# Side-chain mutations in a minibinder against a Nitrospinota peroxidase

The target was a peroxidase from Nitrospinota, represented by a sequence that may cover only one domain.

Target sequence: MKENRMPRIEPVEIDQASPRVKNLYREVENNLGTVPNMIRTMAHAPVVAEAYVSFWNLIGQGVLPATLREQISLYVAESNGCTYCVSAHCAISKASGLRDEEVRDGRLGQSPNAKTNSALKFVGRILETRGKVTTQEVTAVRNAGYTDEEITEIIALVAFVIFSNYFNNATGTVNDFPKAGALATN

Starting minibinder, 69 residues: GRFRLRRSSPALASELGDRVAALLRARGEEPSDDYARFLALSLYSSFVNETGSTDLDEFTAFASRRIDN

The site included the target's helix end and loop around L32–T34, a helical stretch around A91–A95, and the loop residues F177 and P178. All structures and binding effects described here were inferred by computation, and none was observed experimentally. Each design was made from, and compared with, the best design so far, called the template. All mutations were in the binder.

## F38→M

F38→M scored below the template and was dropped. In the binder's second helix, F38 lay against target L32, A91, I92 and F177, whereas the methionine variant could not be placed reliably. A flexible chain probably bridged these separate hydrophobic segments less well than a flat ring.

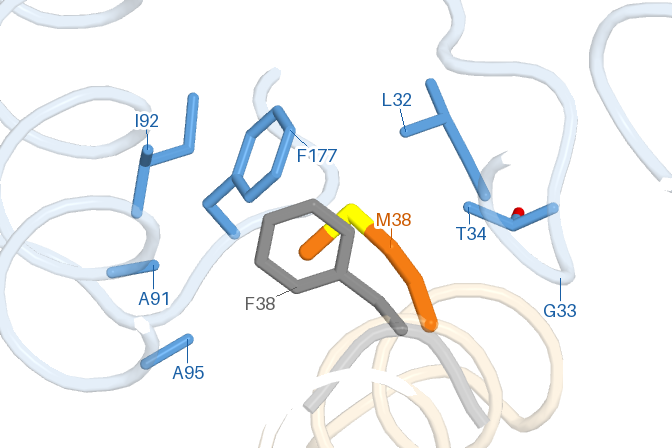
F38→M near target L32, A91, I92 and F177, with the old side chain in gray, the new one in orange and target residues in blue. Here and below, any dashes link polar atoms that lie close in one sampled model; the description keeps to bonds found in a majority of the models.

## R37→T

The R37→T design scored below the template, which was retained. Binder R37, in helix 2, rested on target G33 and hydrogen-bonded to its backbone. Threonine gave no dependable binding geometry. It may have been too short to reach G33, and its branching also suits helices poorly.

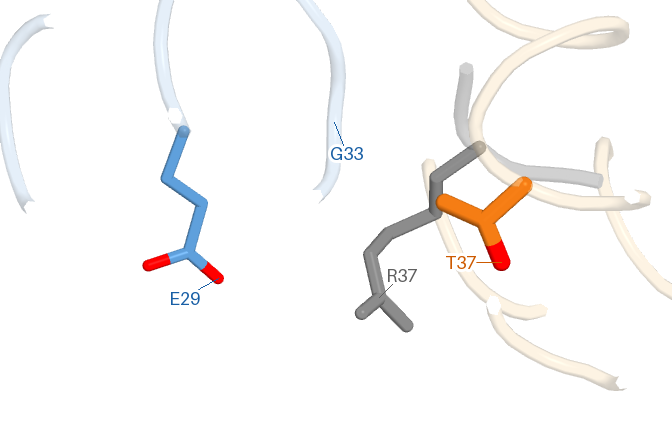
R37→T beside target E29 and G33.

## S42→M

S42→M scored far above the template and was carried forward. The helix 2 serine had touched target A95 and hydrogen-bonded to its backbone, while methionine reached target W56 and I92. Elsewhere, binder L5 met target W56, and binder S8 and S46 gained hydrogen bonds to the backbones of target N30 and A95, respectively. The longer nonpolar chain probably filled hydrophobic space that serine had left open.

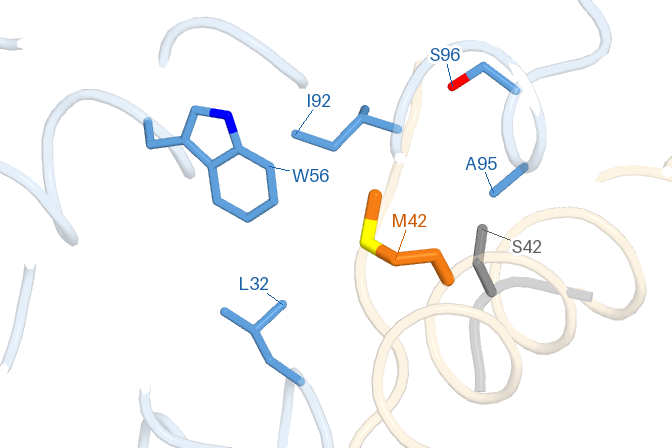
S42→M among target L32, W56, I92 and A95.

## R66→I

With R66→I, the design scored far below the S42→M template. From helix 3, R66 had hydrogen-bonded to the backbone of target A95 and lain against G97. Isoleucine kept only the G97 contact, and the binder shifted. Binder E29 gained a salt bridge to target K94, but binder L5 and M42 left target W56, and the backbone bond from binder S8 to target N30 disappeared. The arginine's hydrogen bond may have helped orient the binder.

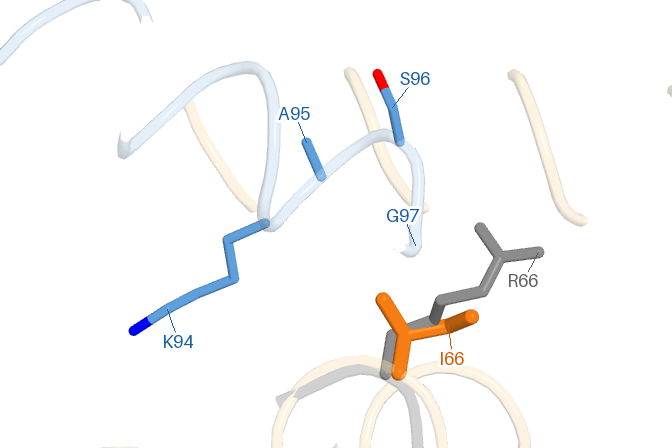
R66→I beside target A95, S96 and G97.

## S46→L

S46→L scored far below the template. In helix 2, S46 had hydrogen-bonded to the backbone of target A95, and no credible complex emerged with leucine. Loss of the hydroxyl, added bulk near the target backbone, or both could have been responsible.

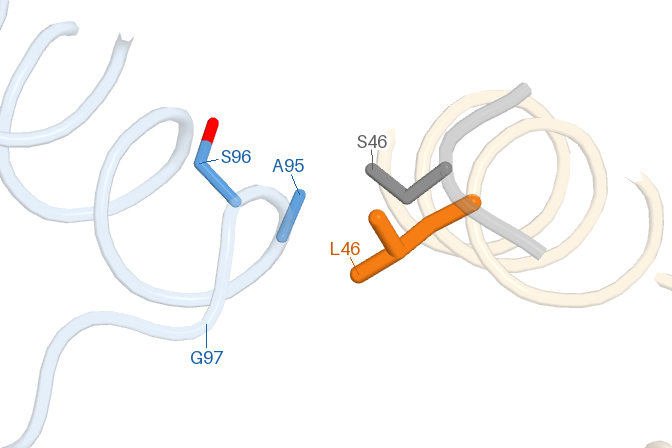
S46→L next to target A95, S96 and G97.

## F38→L

The F38→L mutation scored far below the template. Here the binder's phenylalanine contacted target L32, T34, I92 and F177, while the position of the leucine variant was uncertain. Together with the methionine result, this suggested that hydrophobicity without the ring was insufficient.

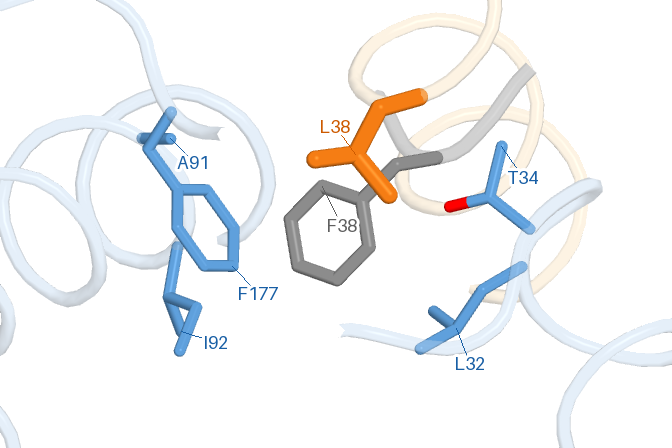
F38→L among target L32, T34, I92 and F177.

## R66→M

R66→M scored far below the template. Methionine still touched target G97 but could not donate the hydrogen bond to A95. Binder F38 gained a backbone bond to target L32, yet binder L5 and M42 again lost target W56, and binder S8 lost its backbone bond to target N30. A long, flexible chain apparently could not substitute for arginine's polar tip.

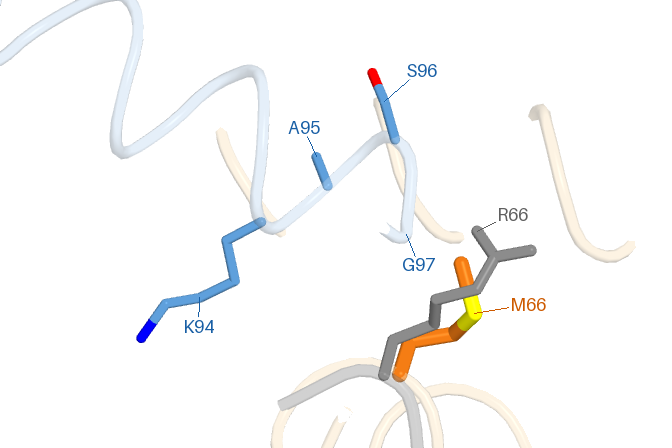
R66→M near target A95 and G97.

## R66→Y

The design carrying R66→Y scored far below the template. No reliable arrangement replaced the one in which arginine engaged target A95 and G97. Tyrosine can donate a hydrogen bond, so the substitutions at this position suggested that arginine's reach, geometry or charge also mattered.

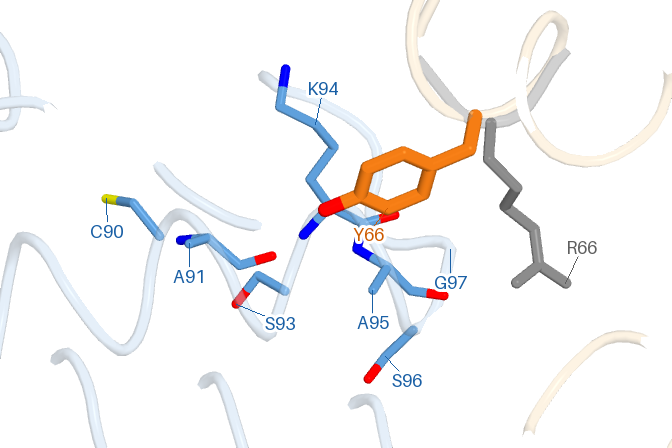
R66→Y, laid onto the template's pose, beside target K94, A95 and G97.

## F38→Y

F38→Y scored far below the template. Phenylalanine had fitted among target L32, T34, I92 and F177, but adding a hydroxyl left the binder without a well-defined placement. The polar group was perhaps hard to accommodate in these largely nonpolar surroundings.

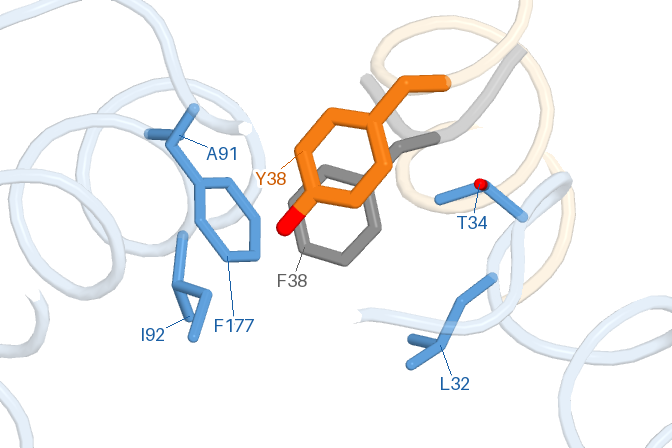
F38→Y surrounded by target L32, T34, I92 and F177.

## L43→F

L43→F scored below the template. The helix 2 leucine had contacted target A95, and phenylalanine also reached K94, while binder F38 gained target A91. However, binder L5 lost target W56, and binder S8 lost its hydrogen bonding to target N30. The larger ring may have gained local packing at the expense of the binder's N-terminal loop.

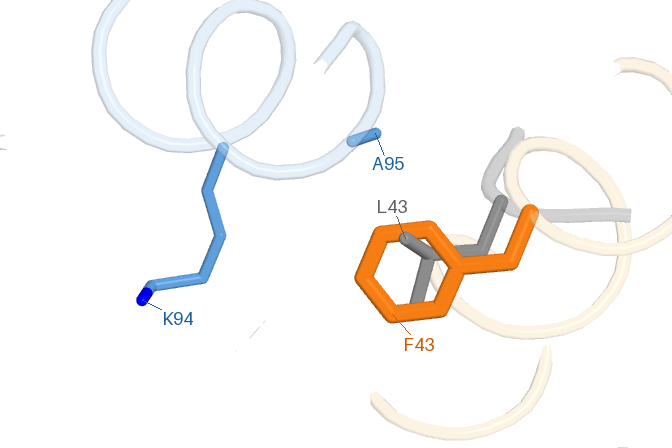
L43→F against target K94 and A95.

## L43→Y

With L43→Y, the design scored far below the template. Tyrosine kept leucine's contact with target A95. Binder F38 exchanged target T34 for A91, and binder S8 again lost its hydrogen bonding to target N30. Both aromatic substitutions thus seemed to disturb the fit beyond their own position.

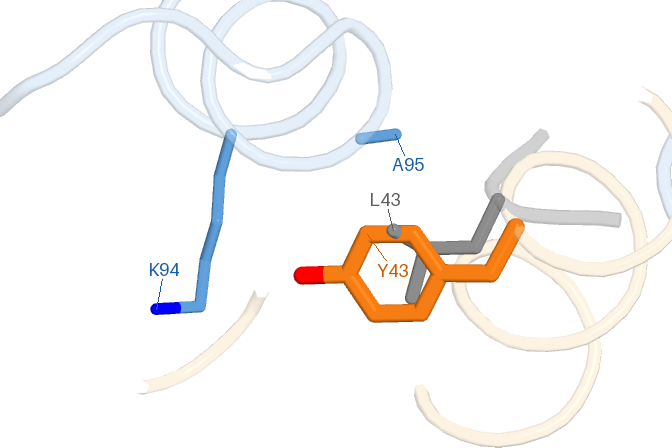
L43→Y beside target K94 and A95.

## L41→A

L41→A scored above the template and joined S42→M in the new one. Leucine, in helix 2, had touched target N31 and L32, whereas alanine touched only L32. Binder D34 gained a hydrogen bond to target T34, and binder F38 and M42 reached target A91 and L32, respectively. Binder S8 lost a hydrogen bond to target N30, and binder Y35 left target A91. The smaller side chain plausibly let helix 2 settle more snugly around target L32.

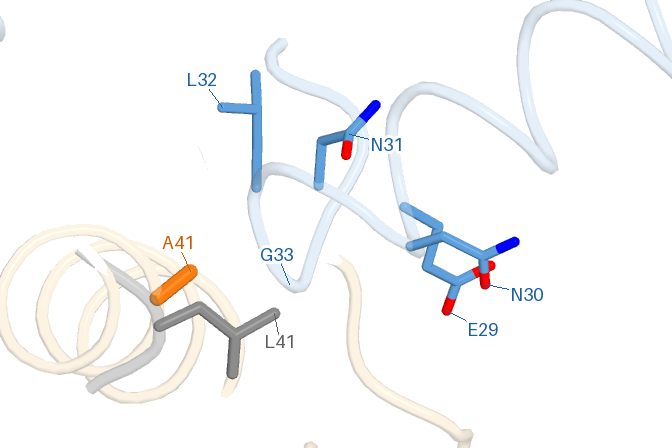
L41→A next to target N31, L32 and G33.

## Y35→F + F38→Y

Y35→F + F38→Y scored below the template, and neither mutation was kept. At binder position 35, in helix 2, phenylalanine retained target P178 and added A91. Binder Y38 kept most of the phenylalanine's contacts but traded target A91 for P36, and binder M42 lost target I92. Tyrosine at 38 was therefore compatible with a modelled complex in this background, though it may have disturbed the central packing. The individual effects were not separated.

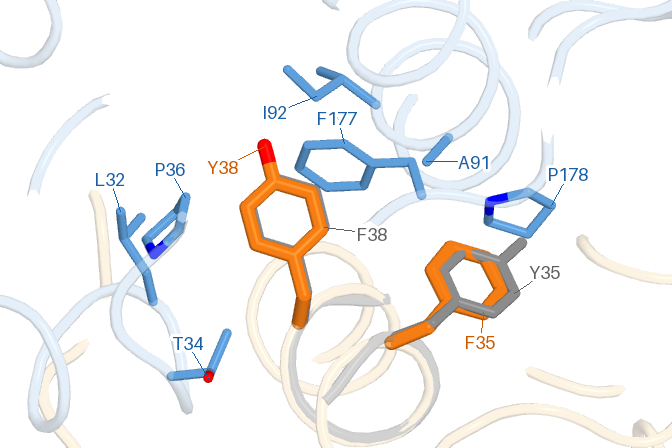
Y35→F + F38→Y near target P36, A91, I92, F177 and P178.

## R6→V + S8→M

Together, R6→V + S8→M scored above the template, and both were carried forward. In the binder's N-terminal loop, residue 6 only grazed target N30 and N31 before and after, and residue 8 kept its backbone hydrogen bond to N30. The contacts did not explain the gain, and neither mutation could be credited alone.

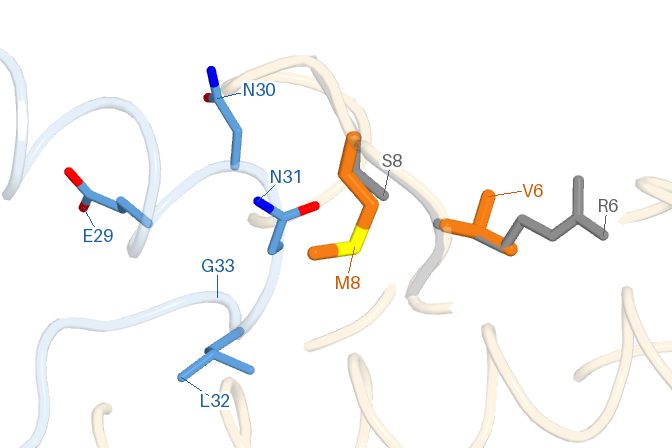
R6→V + S8→M alongside target N30 and N31.

## G1→R

G1→R scored about level with the template and was not adopted. Either residue at the binder's N terminus formed a backbone hydrogen bond with target A66, an interaction that needs no particular side chain. A new contact between binder R2 and target G62 brought no evident benefit.

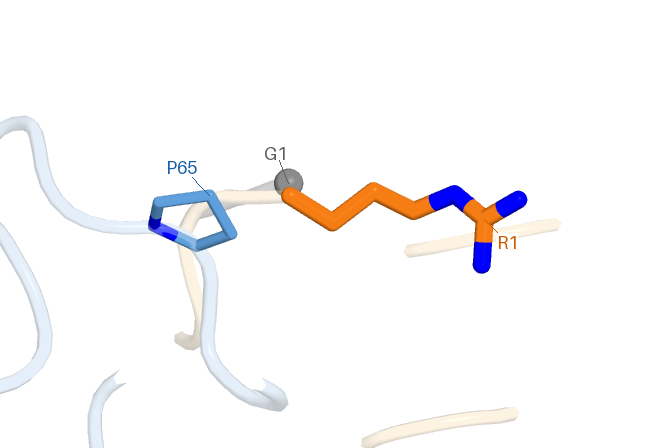
G1→R near target P65.

## M8→L

The M8→L design scored about the same as the template, so methionine stayed. Leucine preserved the loop's backbone bond to target N30 and also rested against that residue. Nonpolar contact with a polar asparagine probably offered little.

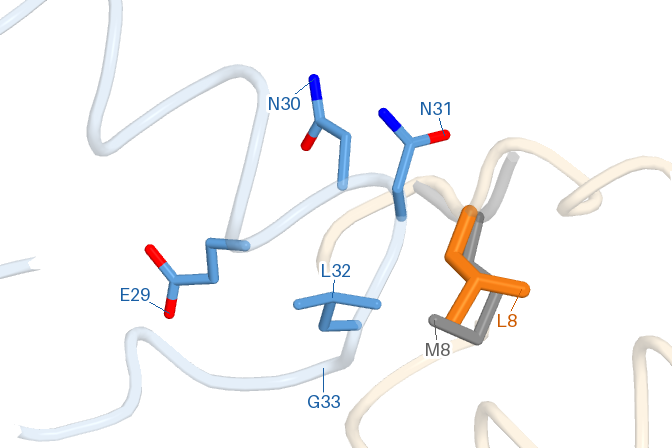
M8→L beside target N30 and N31.

## F3→D

F3→D scored on a par with the template, which remained unchanged. This loop position kept its backbone bond to target G60, the aspartate formed a salt bridge with target R69, and binder F38 gained contact with target W56. The cost of removing water from the charges may have offset their attraction.

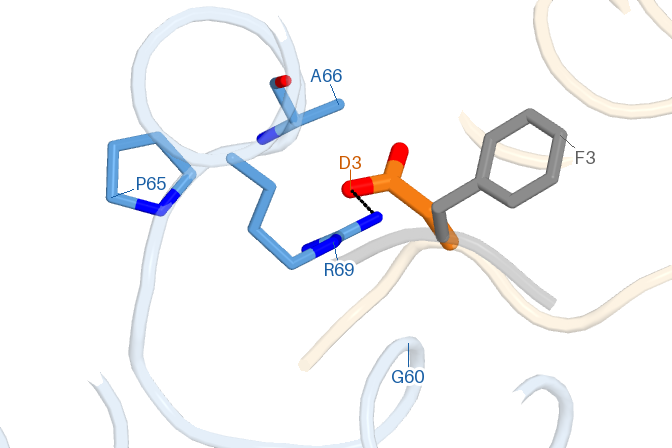
F3→D near target G60, A66 and R69.

## The resulting design

The best design combined R6→V + S8→M + L41→A + S42→M. It scored far above the starting design, and its interface was predicted with confidence.

Final sequence: GRFRLVRMSPALASELGDRVAALLRARGEEPSDDYARFLAAMLYSSFVNETGSTDLDEFTAFASRRIDN

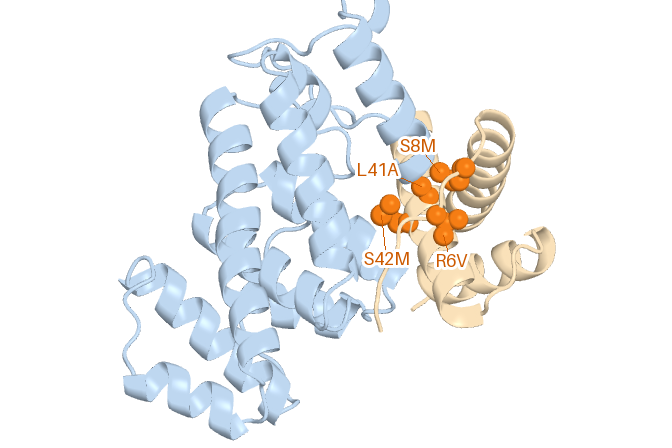
The whole final complex, with the target in pale blue, the binder in pale orange and side chains that differ from the start as orange spheres.

## What the predictions favored

Binder helix 2 carried the hydrophobic center of the modelled interface. The predictions favored phenylalanine at 38, spanning target L32, T34, A91, I92 and F177. They also favored the long nonpolar methionine at 42, which ended against target L32 and I92, and the small alanine at 41. Around this center, binder R37 hydrogen-bonded to the backbone of target G33, and binder S46 and R66 to that of target A95. Every replacement tried for these donors weakened predicted binding.

The binder's N-terminal loop made backbone hydrogen bonds to target A66, G60 and N30 and tolerated the substitutions tried at positions 1, 3 and 8. Binder V6 and M8 were favored as a pair. The changes to avoid, according to the predictions, were aliphatic residues or tyrosine at binder position 38, aromatic rings in place of L43, and removal of the side chains at 37, 46 and 66 that bonded to the target backbone.